# A nanobody against a winged helix-turn-helix regulator

A loop leucine sits in the middle of this site, a greasy side chain with tyrosines and prolines to one side and an aspartate and an arginine to the other. It belongs to our target, a winged helix-turn-helix transcriptional regulator from Candidatus Thermoplasmatota.

The target sequence, possibly a single domain: MRISARSKVGRILKAIQDNYPISVSELSKLLGMGERELKSILNELEKRGIIGLDVLPDKAYPRILVPLSFYEASEEQRRFVKRRKRKKVRELPGYL

The starting binder, a 122-residue nanobody: QVQLQESGGGLVQPGGSLTLSCAASGYTDGIRYMGWFRQAPGKENEGVAAIFVKNDKTTYADSVKGRFTISRDNAKDTVYLRMNSLKPEDTAIYYCASAGSSYGSPYYEDYWGQGTQVTVSS

Backbone model:
Amino acid sequence: MRISARSKVGRILKAIQDNYPISVSELSKLLGMGERELKSILNELEKRGIIGLDVLPDKAYPRILVPLSFYEASEEQRRFVKRRKRKKVRELPGYL
Amino acid sequence: QVQLQESGGGLVQPGGSLTLSCAASGYTDGIRYMGWFRQAPGKENEGVAAIFVKNDKTTYADSVKGRFTISRDNAKDTVYLRMNSLKPEDTAIYYCASAGSSYGSPYYEDYWGQGTQVTVSS
């Protein structure tokens, strides 16, 4: 999975990777993100099979289930670069 | 892959003590945590205690804090659950559990033992 290190989801996944074992409540404090918002995002990532939630005796601990590759450019900068590449591809013969 | 083998269950009187053991074998280098879960008759499975391999951080259910202690052998392939001041409510099948990556796999897998019965009865 490639993801921007500057995106909200990218910051969450990088914090999990770098700080494991880390609980959801510890992750909330580390990221300065409300627990409700964080839990909502983690549940979506779990549904997608990107993370698992270890419900251990005290708290839930996210673990990464897929290979991750981070890039530093924002999604906006990445979309800007893609638009320029698409313009050049449209100018080349043989592209659809 | 990892195999987990529990031992140390049995019958004990209220207030008594038992120590459970869980030996891990196979590809143990990828294990992230080892722990104990229990299931009492007619009840859902619940977590009891766990220990993280990276830093030996431990966690306990509120119902067992101060009475149960999880520890890991220096060889790092065996965990113990020392259970003191046992109550009838502690009666359950106790399962060893772990999670980690398989050899050559980027994915985590969950592993479970077959369980050991603990019975607390006068």

Every complex here is modelled, and every binding outcome is a prediction rather than a measurement. Numbering is sequential, not an antibody scheme.

At the start, the binder's Tyr33 in CDR1 and Ala50 and Phe52 in CDR2 surround that leucine, target Leu56. In CDR3, Tyr108 leans on target Arg63. Each mutant is made from the working design, the best one so far.

## The CDR2 face and the flanking loops

The first mutant has phenylalanine in place of Arg32 in CDR1 and tyrosine in place of Thr59 in CDR2, and is predicted to bind far more weakly. Arg32 only grazes target Tyr20, while Thr59 rests against target Pro57. The mutant cannot be placed reliably on the target, so there are no new contacts to read and neither substitution can be singled out.

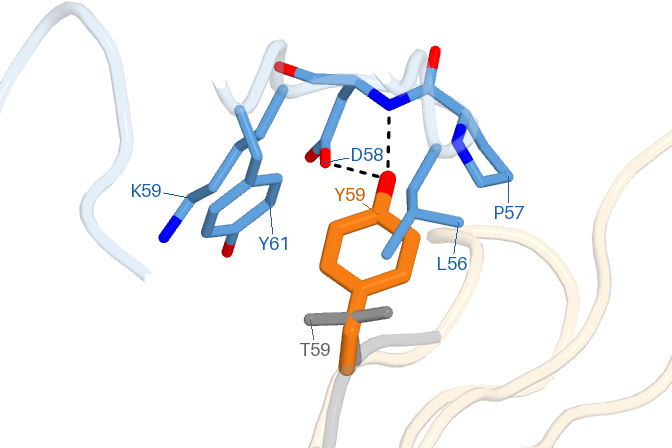
Tyrosine in place of Thr59 near target Leu56, Pro57, Asp58 and Tyr61, with the old side chain gray, the new one orange and target residues blue. The close-ups each come from a single predicted structure, whose polar contacts are dashed; the text follows the consensus of the predictions, so the two can differ.

Arginine in place of Tyr107, in CDR3, is predicted to strengthen binding. Neither side chain keeps a steady hold on the target, but binder Arg32 gains a salt bridge with target Asp54, so the benefit may be indirect. Arg107 joins the working design.

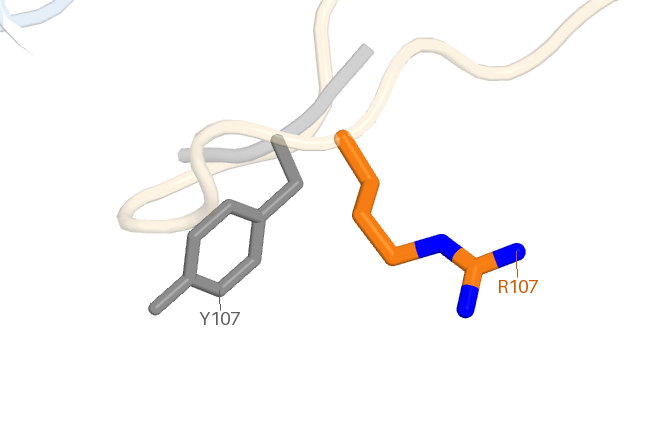
Arginine in place of Tyr107, with the old binder laid onto the new pose and no target residue near enough to draw.

With tyrosine in place of Phe52, the modelled interaction gets much weaker. The phenylalanine ring nestles among target Tyr20, Pro21, Leu56 and Tyr61, whereas the mutant finds no convincing fit. The only addition is a hydroxyl, which suggests that this largely nonpolar pocket lacks the room or the hydrogen-bond partner for one.

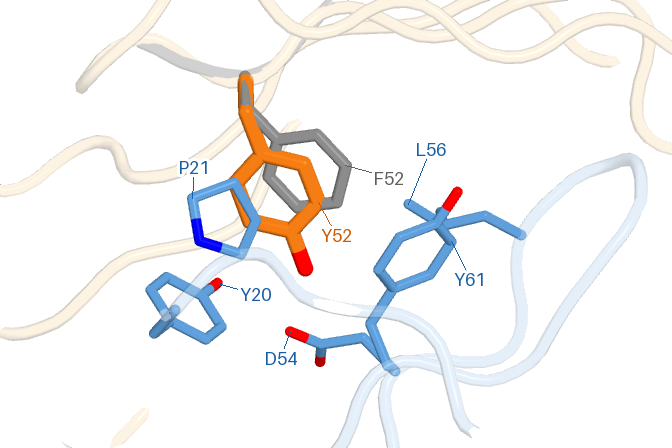
Tyrosine in place of Phe52, laid onto the earlier pose among target Tyr20, Pro21, Leu56 and Tyr61.

Phenylalanine in place of Tyr33, together with leucine in place of Thr59, comes out far behind in the prediction. Tyr33 lies against target Asp54 and Leu56, and Thr59 against target Leu56 and Pro57. Both substitutions remove a hydroxyl, but the mutant's placement is too uncertain to show whether that matters.

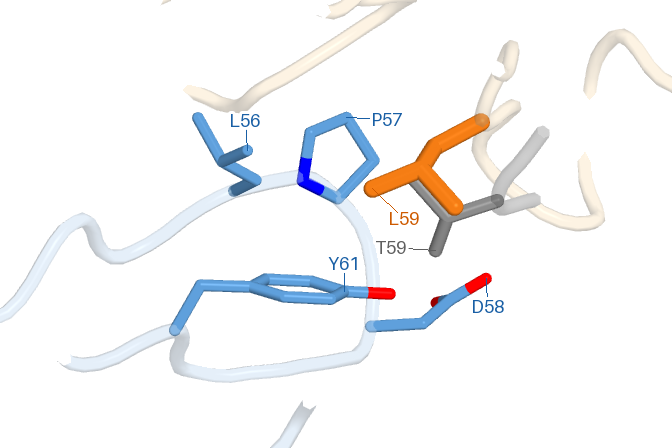
Leucine in place of Thr59, beside target Leu56, Pro57, Asp58 and Tyr61.

## CDR1 against target Asp54 and Tyr20

Tryptophan in place of Tyr33, with threonine in place of Val53 in CDR2, is predicted to boost binding. The larger ring still covers target Asp54 and Leu56, and adds a hydrogen bond to Asp54, for which an indole NH is well suited. Position 53 makes no lasting contact either way, so tryptophan is the likelier contributor, though it is not tested alone.

Elsewhere, binder Arg32 gives up its salt bridge with target Asp54 but also escapes the like charge of target Arg63, and binder Tyr108 reaches target Leu65. Both substitutions are carried forward.

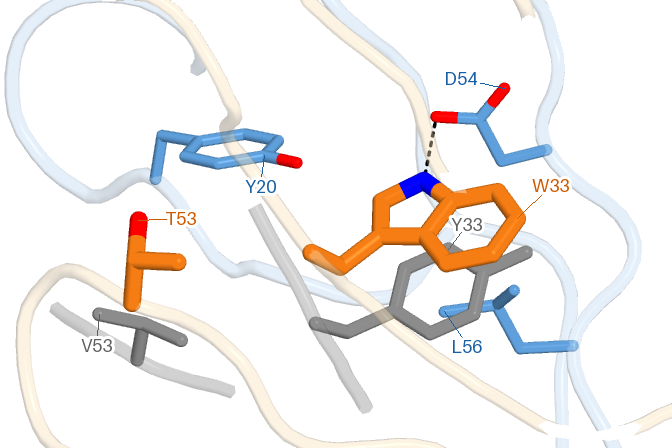
Tryptophan in place of Tyr33 and threonine in place of Val53, with target Tyr20, Asp54 and Leu56.

A mutant with tyrosine in place of Arg32 and phenylalanine in place of Tyr108 is predicted to bind more weakly. Position 32 still meets target Tyr20 and Arg63, position 108 still meets target Arg63 and Leu65, and binder Lys54 even adds contact with Tyr20. These contacts do not explain the loss.

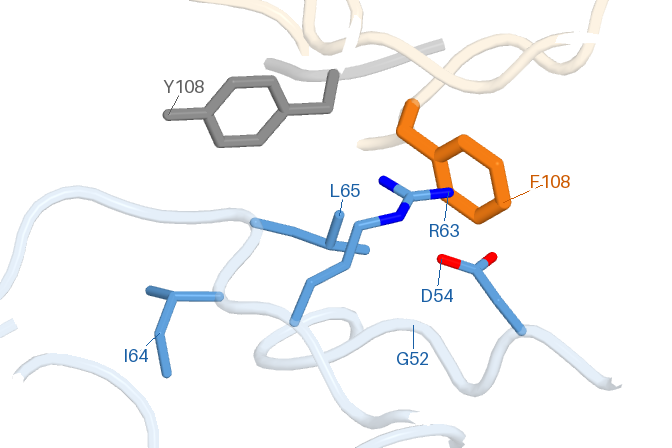
Phenylalanine in place of Tyr108, near target Asp54, Arg63 and Leu65.

On its own, tyrosine in place of Arg32 also comes out behind in the prediction, so it could account for the previous result. The ring touches the same target residues as the arginine, Tyr20 and Arg63. Perhaps arginine's charge or flexibility supplies something that packing alone does not.

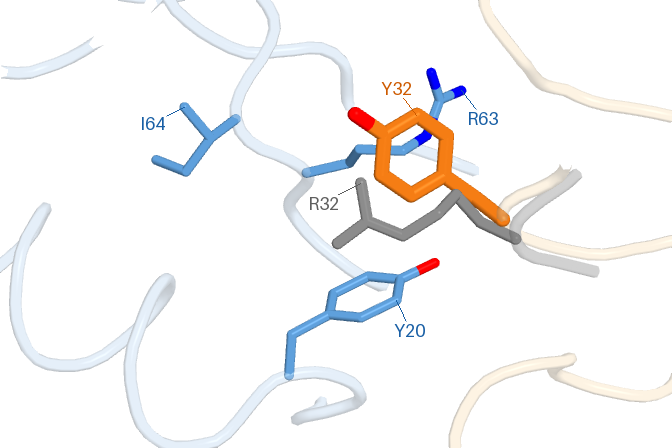
Tyrosine in place of Arg32, with target Tyr20, Arg63 and Ile64.

Histidine in place of Trp33, plus isoleucine in place of Asn55 in CDR2, is predicted to diminish binding sharply. The smaller histidine keeps target Leu56 but loses both packing and hydrogen bonding with target Asp54, while isoleucine meets target Pro21 as asparagine does. Binder Lys54 also loses its hydrogen bond to the backbone of target Tyr20. The smaller ring is a plausible cause, but isoleucine may contribute.

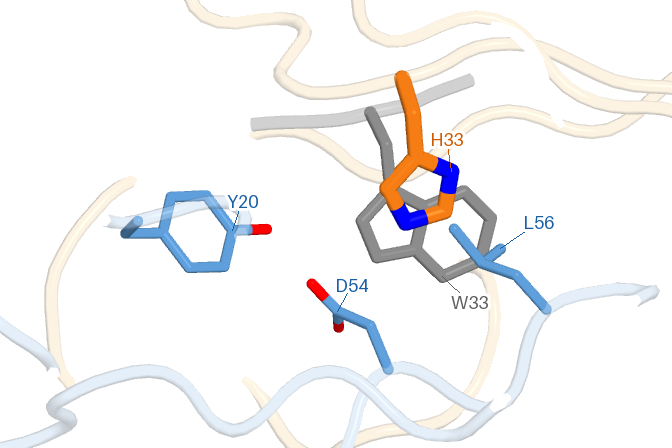
Histidine in place of Trp33, with target Tyr20, Asp54 and Leu56.

## The charged patch and the aromatic pocket

In CDR3, leucine in place of Pro106 and tyrosine in place of Asp110 make the modelled interaction weaker. Asp110 has mixed surroundings: it forms a salt bridge with target Arg63 but sits near the like charge of target Asp54. Tyrosine merely brushes both. Pro106 skims target Leu65, whereas the leucine meets target Gln17. The whole binder shifts, and its Trp33 now hydrogen-bonds to target Tyr20 instead of Asp54, apparently a poorer arrangement.

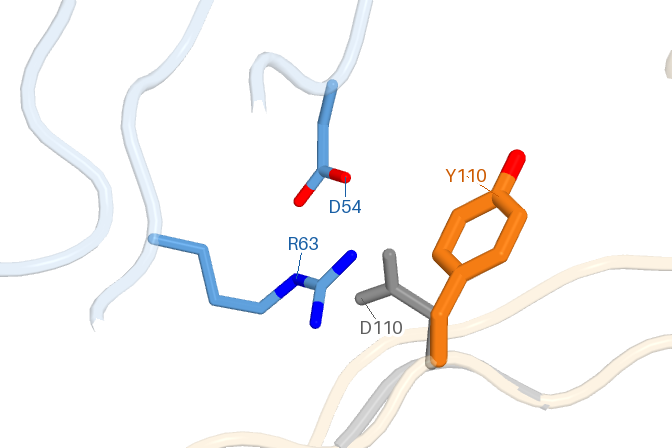
Tyrosine in place of Asp110 near target Asp54 and Arg63, with the old binder laid onto the new pose.

Tryptophan in place of Phe52, paired with arginine in place of Asp110, is predicted to weaken binding greatly. The bulkier ring keeps target Pro21, Leu56 and Tyr61 but loses Tyr20. Arginine reverses the charge problem, bridging to target Asp54 while approaching target Arg63. The hydrogen bonds from binder Trp33 and Lys54 both disappear, and either substitution could be responsible.

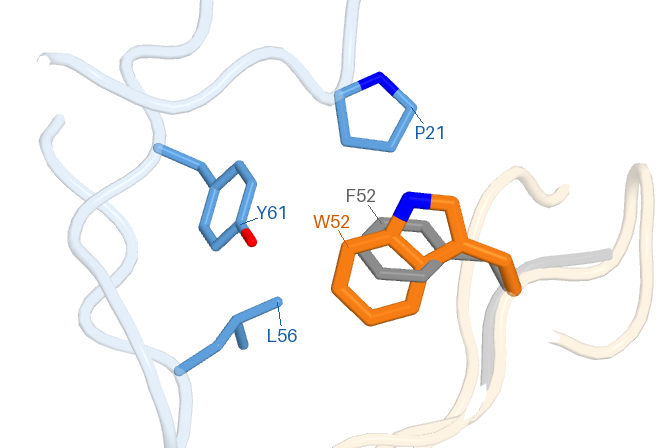
Tryptophan in place of Phe52 beside target Pro21, Leu56 and Tyr61, with the old binder laid onto the new pose.

With serine in place of Arg32 and proline in place of Phe52, the mutant falls far behind in the prediction. No trustworthy complex emerges. Both original side chains lean on target Tyr20, so shrinking them probably strips away much of the packing there, and proline may also distort the CDR2 backbone.

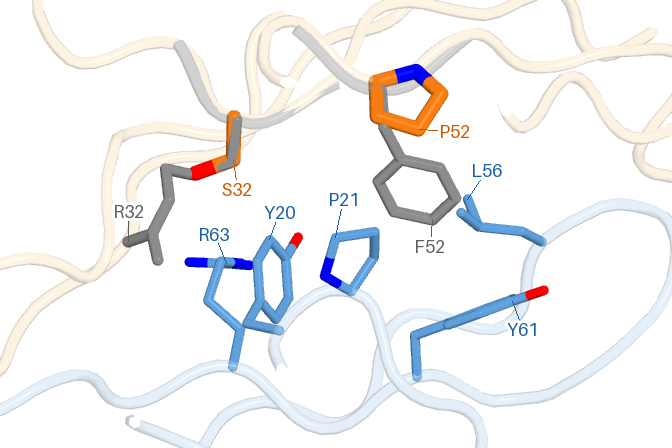
Proline in place of Phe52 and serine in place of Arg32, laid onto the earlier pose with target Tyr20, Pro21, Leu56, Tyr61 and Arg63.

Phenylalanine in place of Trp33 and arginine in place of Thr59 give a mutant predicted to bind much more weakly. Phenylalanine cannot donate tryptophan's hydrogen bond to target Asp54, and arginine is far longer than the threonine lying against target Asp58 and Tyr61. Without a dependable model of the bound mutant, both explanations remain guesses.

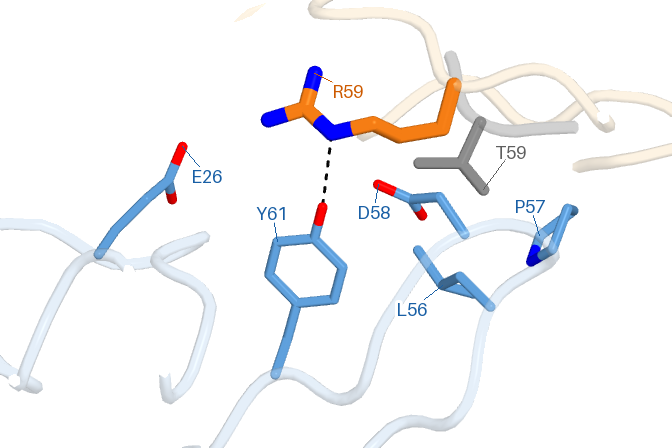
Arginine in place of Thr59, near target Glu26, Pro57, Asp58 and Tyr61.

## CDR3 along target Arg63 and Leu65

With serine in place of Tyr108 and lysine in place of Asp110, the modelled interaction gets stronger. Serine lets go of target Arg63 but stays against Leu65. Lysine trades the salt bridge with target Arg63 for one with target Asp54, turning a repulsion into an attraction, and avoids the close approach to Arg63 seen with arginine at this position. Better charge matching is a reasonable inference, although the smaller serine may share the credit. Both enter the working design.

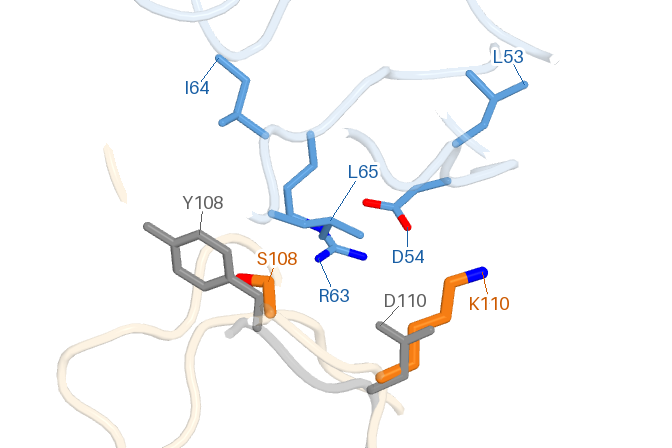
Serine in place of Tyr108 and lysine in place of Asp110, with target Asp54, Arg63 and Leu65.

Glycine in place of Asp56 in CDR2, with tyrosine in place of Ser108, is predicted to diminish binding severely. The contacts offer little explanation: binder position 56 has no regular partner before or after, and the restored tyrosine meets target Asp54, Arg63 and Leu65, even hydrogen-bonding to Asp54. Elsewhere, binder Arg32 leaves target Tyr20, and binder Lys57 swaps a hydrogen bond to target Tyr61 for a salt bridge with target Glu26. Glycine may loosen CDR2, or tyrosine may sit poorly beside Lys110.

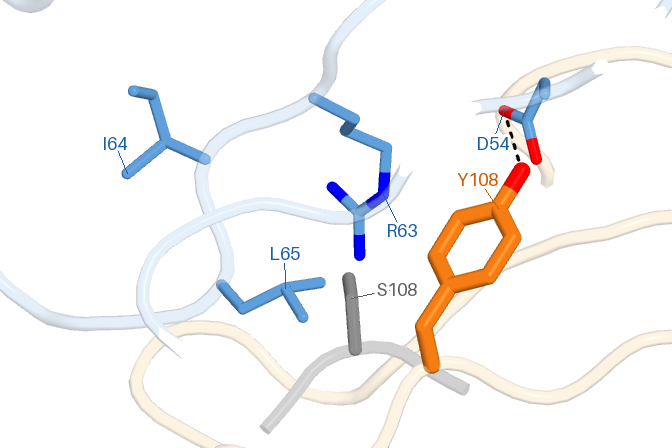
Tyrosine in place of Ser108, beside target Asp54, Arg63, Ile64 and Leu65.

## CDR2 around target Tyr20 and Pro21

Leucine in place of Phe52, combined with arginine in place of Thr59, comes out far behind in the prediction. Arginine keeps threonine's contact with target Asp58, adding a salt bridge to it and a hydrogen bond to target Tyr61. Leucine, however, loses target Tyr20 and Tyr61 and hardly reaches Pro21 and Leu56. The binder shifts, and its Lys54 and Lys57 lose their hydrogen bonds. New polar contacts at the rim seem unable to pay for an underfilled pocket.

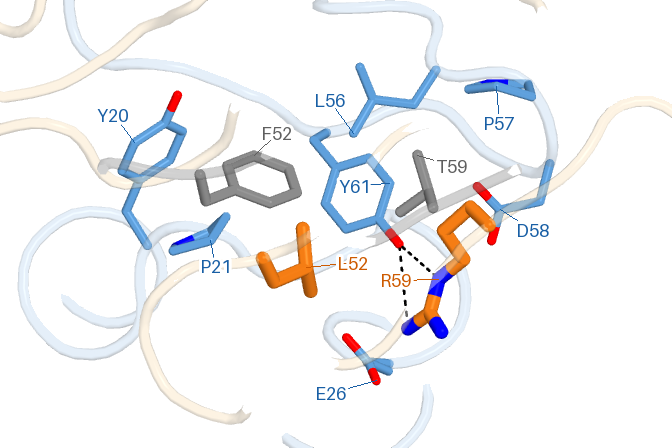
Arginine in place of Thr59 and leucine in place of Phe52, with target Tyr20, Pro21, Leu56, Asp58 and Tyr61.

When leucine in place of Phe52 comes with glycine in place of Ser108, predicted binding is again much weaker. Of the target pocket, leucine retains only Pro21, and glycine just skims target Arg63, Ile64 and Leu65. The same lysine hydrogen bonds vanish. This recurrence points toward the leucine, though neither mutant isolates it.

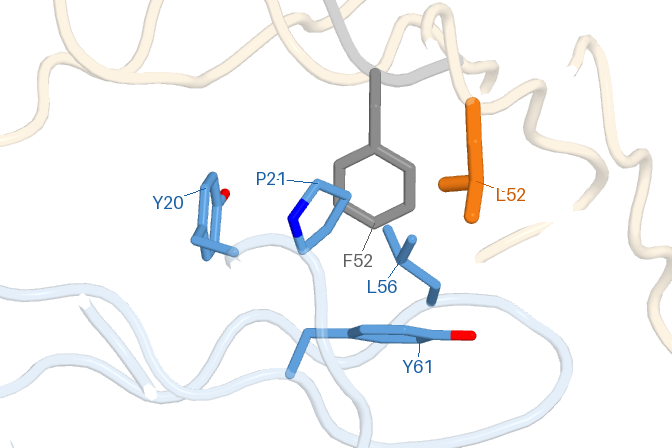
Leucine in place of Phe52, among target Tyr20, Pro21, Leu56 and Tyr61.

Proline in place of both Lys54 in CDR2 and Ala99 in CDR3 is predicted to weaken binding. Pro54 rests on target Tyr20 but, having no donor, cannot keep the hydrogen bond to its backbone. Pro99 touches target Arg63 as alanine does. The salt bridge from binder Lys110 to target Asp54 also goes, so the cost may be spread over both loops.

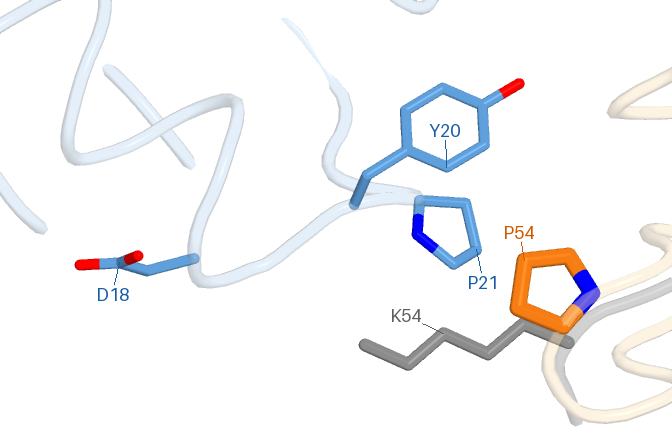
Proline in place of Lys54, near target Asp18, Tyr20 and Pro21.

Arginine in place of Lys54, with alanine in place of Arg107, leaves predicted binding about the same. Arg54 preserves the hydrogen bond to the backbone of target Tyr20. Alanine gives up faint contacts with target Gly49 and Leu65, and binder Ser108 slips off Leu65, at no evident net cost. The working design stays as it is.

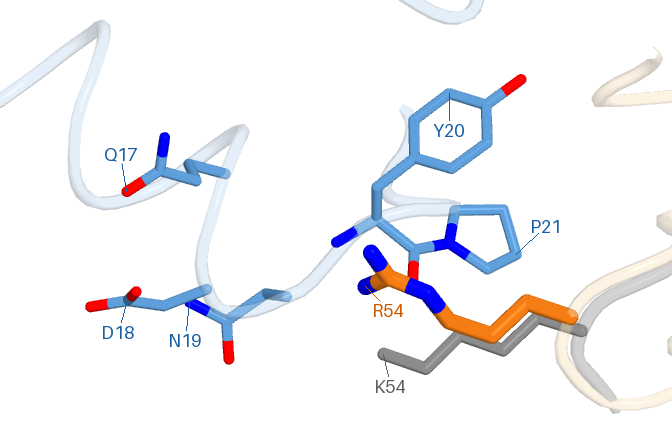
Arginine in place of Lys54, alongside target Gln17, Asp18, Asn19, Tyr20 and Pro21.

## The whole interface

The best design overall carries Trp33, Thr53, Arg107, Ser108 and Lys110. It is predicted to bind far more tightly than the starting nanobody, and its interface is modelled with confidence.

Its sequence: QVQLQESGGGLVQPGGSLTLSCAASGYTDGIRWMGWFRQAPGKENEGVAAIFTKNDKTTYADSVKGRFTISRDNAKDTVYLRMNSLKPEDTAIYYCASAGSSYGSPRSEKYWGQGTQVTVSS

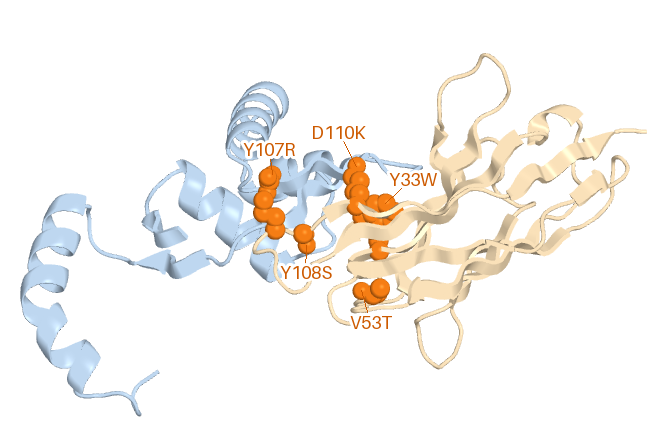
The final complex, with the target pale blue, the binder pale orange and side chains that differ from the start as orange spheres.

The predictions favor an aromatic core around target Leu56. At binder position 52 they favor phenylalanine, which spans target Tyr20, Pro21, Leu56 and Tyr61. Tyrosine alone is very costly there, and mutants carrying tryptophan, leucine or proline all fall far behind. At position 33 they favor tryptophan, which covers Leu56 while donating a hydrogen bond to target Asp54.

Around that core, they favor lysine at 110 facing target Asp54, together with a small serine at 108 against target Leu65. Arginine is preferred to tyrosine at 32, and position 54 appears to suit a donor for the backbone of target Tyr20, either lysine or arginine. Binder Asn55, Lys57 and Thr59 complete the rim, against target Pro21, Tyr61 and Asp58 respectively.

The predictions discourage altering Phe52 above all. They also count against smaller rings at 33, larger side chains at 59 and prolines at 54 and 99, though that evidence comes only from paired substitutions. An extra salt bridge or hydrogen bond is no guarantee of a predicted gain, particularly when the binder's contacts with target Tyr20 are lost along the way.